Client: Which surface of the target does this nanobody cover?

Consultant: It covers hydrophobic side chains on several strands, plus a neighbouring loop bearing a tryptophan and acidic residues. The target is the molybdopterin synthase sulfur carrier subunit from Sulfobacillus. All structures and binding outcomes here are computed, not measured.

Client: The target sequence is: MAQSPAPITVLFFSFAADRMNARQKTFDVDAPVSLGTFYEEWLKPQLHEPFSRWLFSVNQEWADADTPVKGGDEVAVIPPVSGG

The starting nanobody, numbered sequentially along its chain, is: QVQLVESGGGSVQPGGSLRLSCVVSGYSISLFSIGWFRQVPGKGLEWVSGIRPSTGRTYYADSVKGRFTISQDNAKNTVYLQMNSLKPEDTAMYYCAALRLGPDYYELYLYWGKGTQVTVSS

For the first round, is L110F a help, a hindrance, or neither?

Consultant: A predicted hindrance, so leucine stays. In the binder's CDR3, L110 rests against target W62. The variant cannot be placed reliably, so contacts offer no explanation, though the ring may be too bulky here.

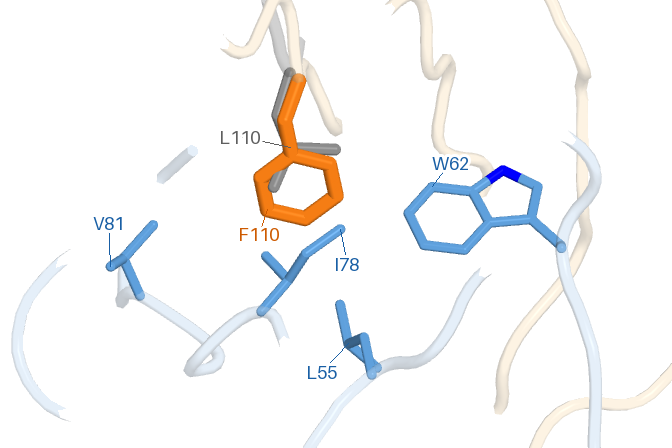
L110F beside target L55, W62, I78 and V81, with the old side chain gray, the new one orange and target residues blue. In every panel, a dashed line is a polar contact in that particular model; the description keeps to bonds found in a majority of the models.

Client: How does R52S change affinity?

Consultant: It probably leaves it unchanged, and the starting design stays. In CDR2, R52 hydrogen-bonds to the backbone of target Q60 and forms a salt bridge with target E61. Serine gives up both but still touches E61 and hydrogen-bonds to it, which may compensate.

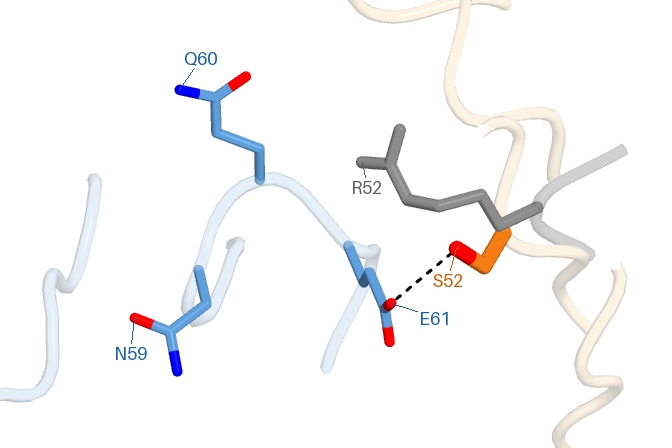
R52S beside target N59, Q60 and E61.

Client: Would A97L strengthen the binder's grip?

Consultant: Yes, predicted binding strengthens greatly, making this the best design so far. Alanine at this CDR3 position only grazes target W62, whereas leucine packs against it, plausibly burying more of the ring. Binder L45 also meets target L55, while binder W112 leaves it and binder S33 loses a hydrogen bond to the target's W62 backbone.

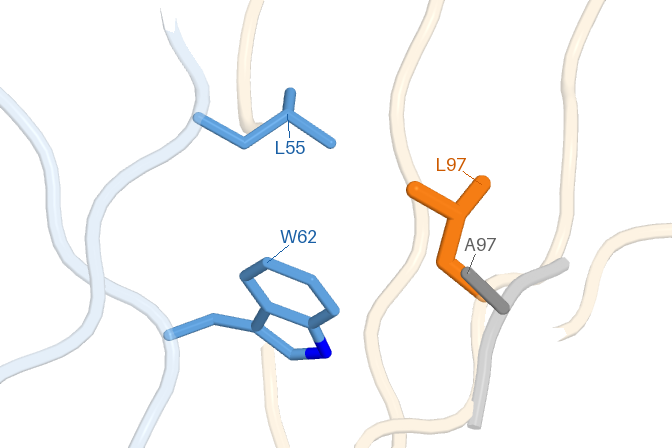
A97L beside target L55 and W62.

Client: With L97 in place, is R52S favourable?

Consultant: No, it is predicted to be strongly unfavourable, so arginine stays. Here R52 hydrogen-bonds to the backbones of target N59 and Q60. Serine engages target E61 instead, and although binder S33 gains contacts, binder W47 and Y59 lose their packing on target W62 and E61 respectively. The same substitution can evidently cost more once its surroundings change.

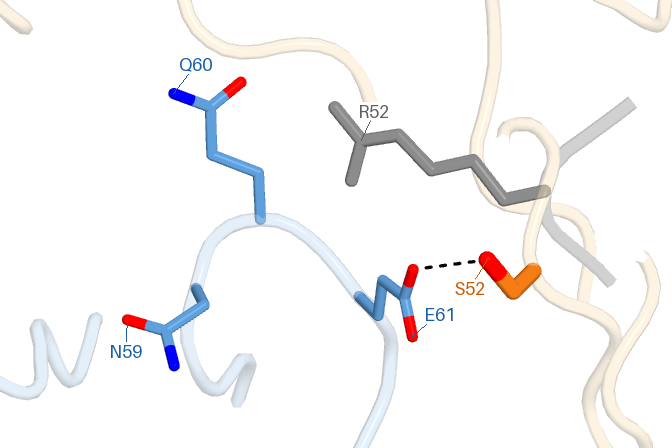
R52S beside target N59, Q60 and E61.

Client: Before I put L101I on the order sheet, does it hurt binding?

Consultant: No, it is predicted to help, and it joins the best design so far. In CDR3, leucine lies against target F13 and Q60. Isoleucine keeps both and adds target L11, so its earlier branching may fit this hydrophobic strand surface better.

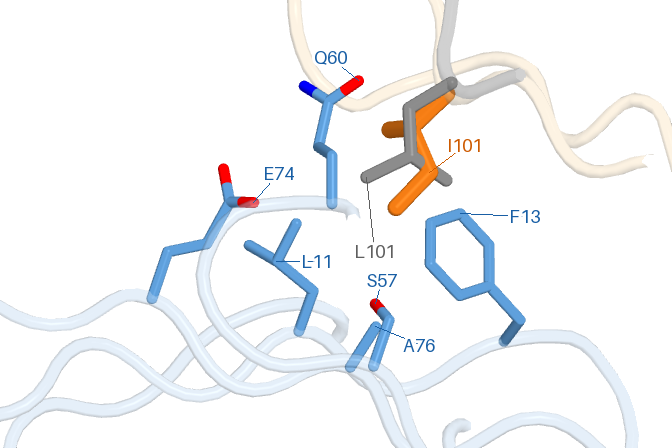
L101I beside target L11, F13, S57, Q60, E74 and A76.

Client: In which direction does S33F shift affinity?

Consultant: Sharply downward in the prediction, so serine stays. In CDR1, S33 hydrogen-bonds to the backbone of target Q60 and, through its own backbone, to target W62. Phenylalanine replaces those bonds with packing on W62. Despite some gains elsewhere, binder W47 and R57 lose their packing on target D64 and E61 respectively, suggesting that the ring unsettles this design's fit along the loop.

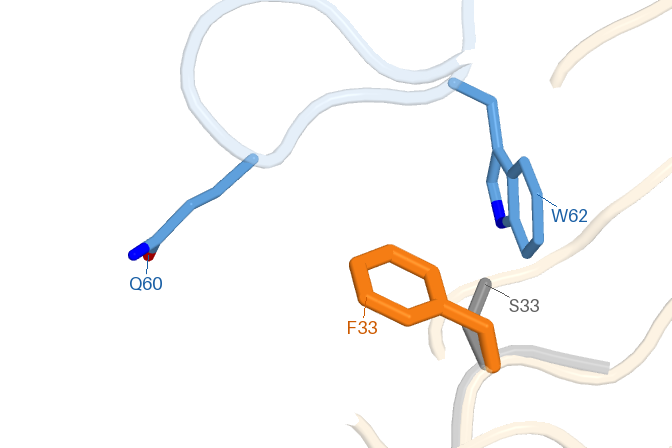
S33F beside target Q60 and W62, with the old binder laid onto the new pose.

Client: What is your verdict on L99A together with Y106N?

Consultant: A large predicted hindrance, and neither is kept. Both sit in CDR3, where L99 contacts target W62 and I78, and Y106 lies against target R23. The variant has no dependable modelled arrangement. Smaller side chains plausibly forfeit that packing, but the blame cannot be divided between them.

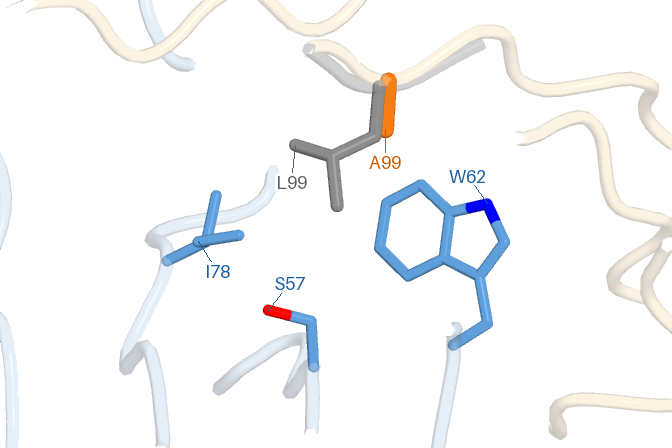
L99A beside target S57, W62 and I78, with the variant laid onto the earlier design's pose.

Client: How do Y59K and Y106F together change affinity?

Consultant: They probably leave it unchanged, so neither carries forward. In CDR2, Y59 packs against target E61 and W62 and hydrogen-bonds to the latter's backbone, while lysine only brushes that area. Binder F106 retains the packing on target R23 and adds a hydrogen bond from its own backbone. The hydroxyl at 106 may be dispensable here, though opposing effects could be cancelling.

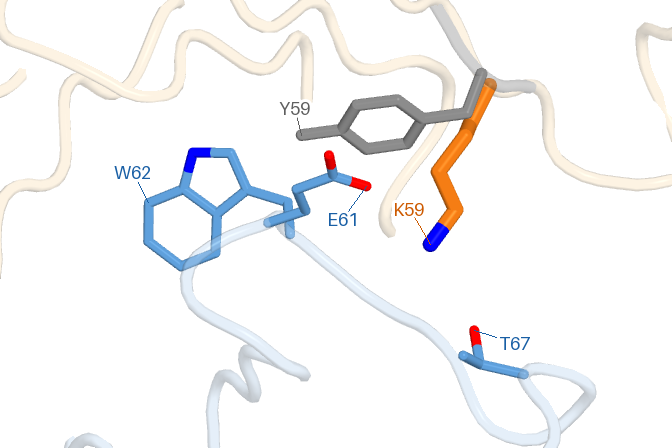
Y59K beside target E61, W62 and T67.

Client: Would Y59K paired with G102D strengthen the grip?

Consultant: Yes, modelled binding strengthens, and both enter the best design so far. Lysine loses tyrosine's packing but keeps the hydrogen bond to the backbone of target W62, and its charge may suit this acidic loop. CDR3 position 102 makes no lasting target contact before or after. Binder S33 and L97 gain hydrogen bonds with W62, while other contacts go, including binder I101 on target L11. Neither substitution can take the credit alone.

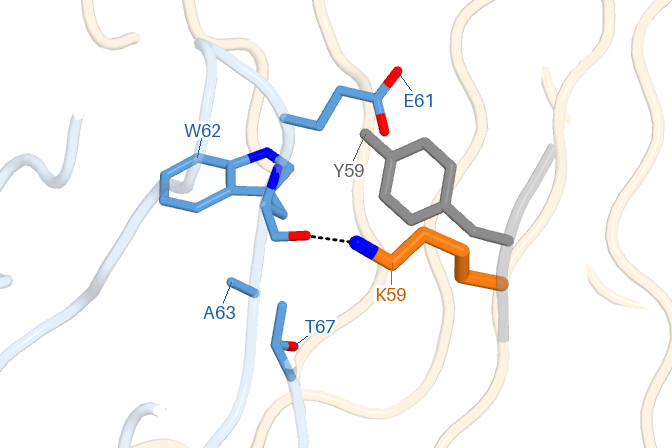
Y59K beside target E61, W62, A63 and T67.

Client: Before I order S33E, does it hurt binding?

Consultant: No, it is predicted to be essentially neutral, and serine stays. Glutamate preserves serine's hydrogen bond to the backbone of target W62 and packs against target E61 and W62. Binder R52 loses its salt bridge to E61, so gains and losses may balance.

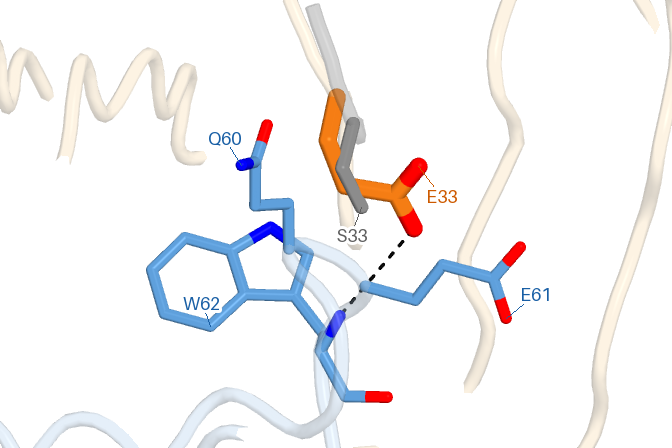
S33E beside target Q60, E61 and W62.

Client: Which way does S33I shift affinity?

Consultant: Downward; affinity likely drops, so it is set aside. Isoleucine contacts target Q60, E61 and W62, but the hydrogen bonds from binder S33 and L97 to W62 disappear. The added packing apparently fails to repay those losses.

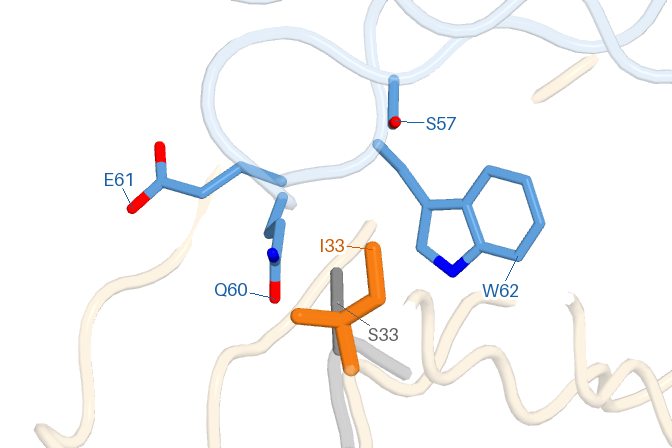
S33I beside target S57, Q60, E61 and W62.

Client: Is S33Y a help, a hindrance, or neither?

Consultant: Neither, by prediction, so serine remains. Tyrosine trades serine's hydrogen bonds for packing on target E61 and W62. Bulk or the loss of those bonds therefore cannot alone explain the earlier rounds at this position. Phenylalanine sits in a different background, so its contrast with tyrosine cannot be pinned on the hydroxyl.

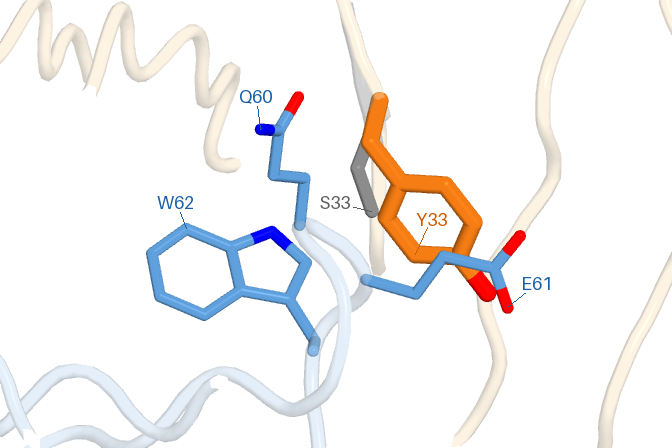
S33Y beside target Q60, E61 and W62.

Client: How does S33L with Y106E change affinity?

Consultant: It probably lowers it, and both are dropped. Leucine exchanges serine's hydrogen bonds for packing on target E61 and W62. Binder Y106 lies against target F12, F13 and R23 and hydrogen-bonds to the F12 backbone, whereas glutamate hardly reaches R23. An opposite charge seems a poor replacement for the ring, although leucine may share the blame.

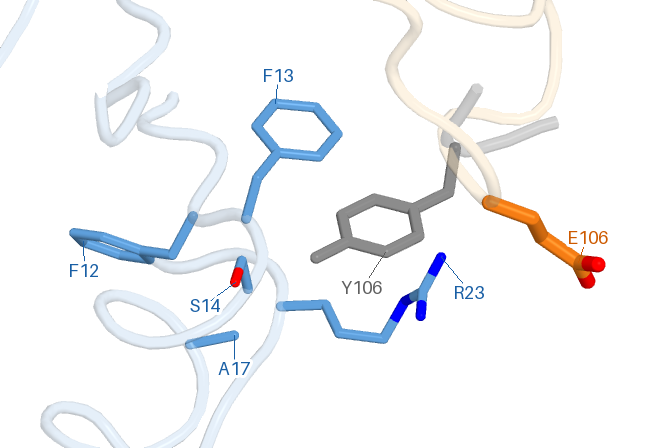
Y106E beside target F12, F13, S14, A17 and R23.

Client: Would K59N with I101V strengthen the grip?

Consultant: No, predicted binding stays roughly level, and neither is adopted. Asparagine keeps lysine's hydrogen bond to the backbone of target W62, and valine keeps isoleucine's contact with target F13. Each seems able to do its predecessor's local job.

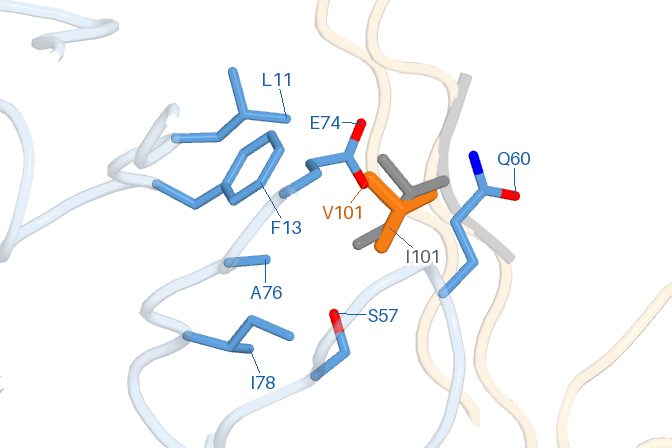
I101V beside target L11, F13, S57, Q60, E74, A76 and I78.

Client: Is R52L favourable?

Consultant: It is computed to be neutral, so arginine stays. Leucine still packs against target E61 but lacks the salt bridge and the hydrogen bond to the target's Q60 backbone. The charge thus appears dispensable in this design, and the contacts do not fully explain why this position's tolerance varies between rounds.

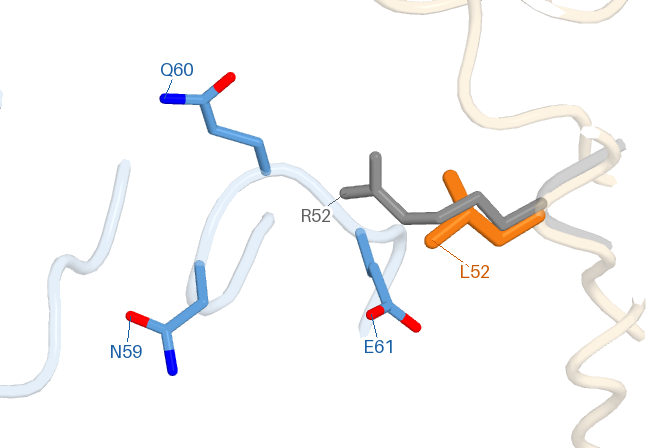
R52L beside target N59, Q60 and E61.

Client: Before I order K59N with L99W, does the pair hurt binding?

Consultant: Yes, predicted binding suffers badly, and neither is kept. Asparagine again holds the backbone of target W62. Tryptophan adds target S57 and Q60 to leucine's contacts with W62 and I78, but binder S33 loses its hydrogen bonds with W62. Since K59N is tolerated alongside I101V, crowding by tryptophan is the likelier cause, though this round does not isolate it.

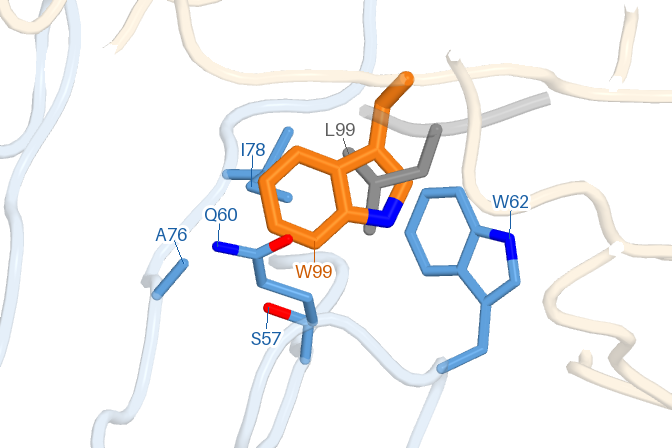
L99W beside target S57, Q60, W62, A76 and I78.

Client: Which design is best overall?

Consultant: The one carrying Y59K, A97L, L101I and G102D. It is predicted to bind far better than the start, with a confidently modelled interface.

Its sequence is: QVQLVESGGGSVQPGGSLRLSCVVSGYSISLFSIGWFRQVPGKGLEWVSGIRPSTGRTKYADSVKGRFTISQDNAKNTVYLQMNSLKPEDTAMYYCLALRIDPDYYELYLYWGKGTQVTVSS

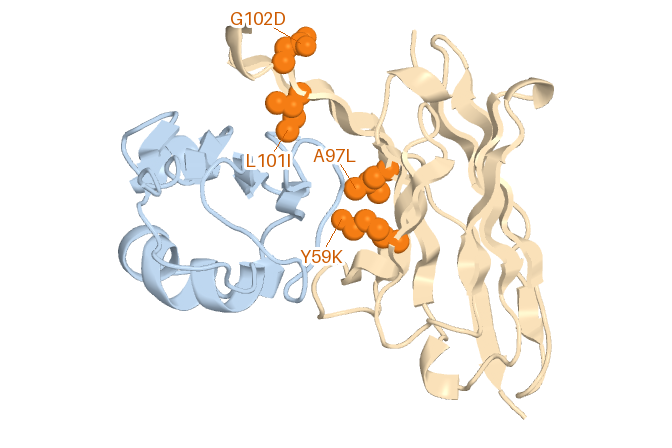
The final complex, with the target pale blue, the binder pale orange and the side chains that differ from the start as orange spheres.

Client: So what does this target want from a binder?

Consultant: The predictions favour aliphatic side chains around target W62, supplied by binder L97, L99 and L110, with leucine at 97 giving the clearest gain. On the strands, binder I101 and L108 cover target F13, and framework F37 and L45 cover target L55. An aromatic residue at binder 106 appears to suit the patch around target R23.

Along the target's Q60 to W62 loop, the favoured design makes backbone hydrogen bonds through binder S33, R52 and K59, and salt bridges to target E61 through binder R52 and R57. Several replacements there are tolerated, but a neutral substitution needs rechecking whenever the design changes.

The predictions argue against phenylalanine at binder 110, phenylalanine or isoleucine at 33, and serine at 52 once L97 is present. Less certainly, because the evidence comes from paired substitutions, they also discourage making 99 much smaller or larger and removing the ring at 106.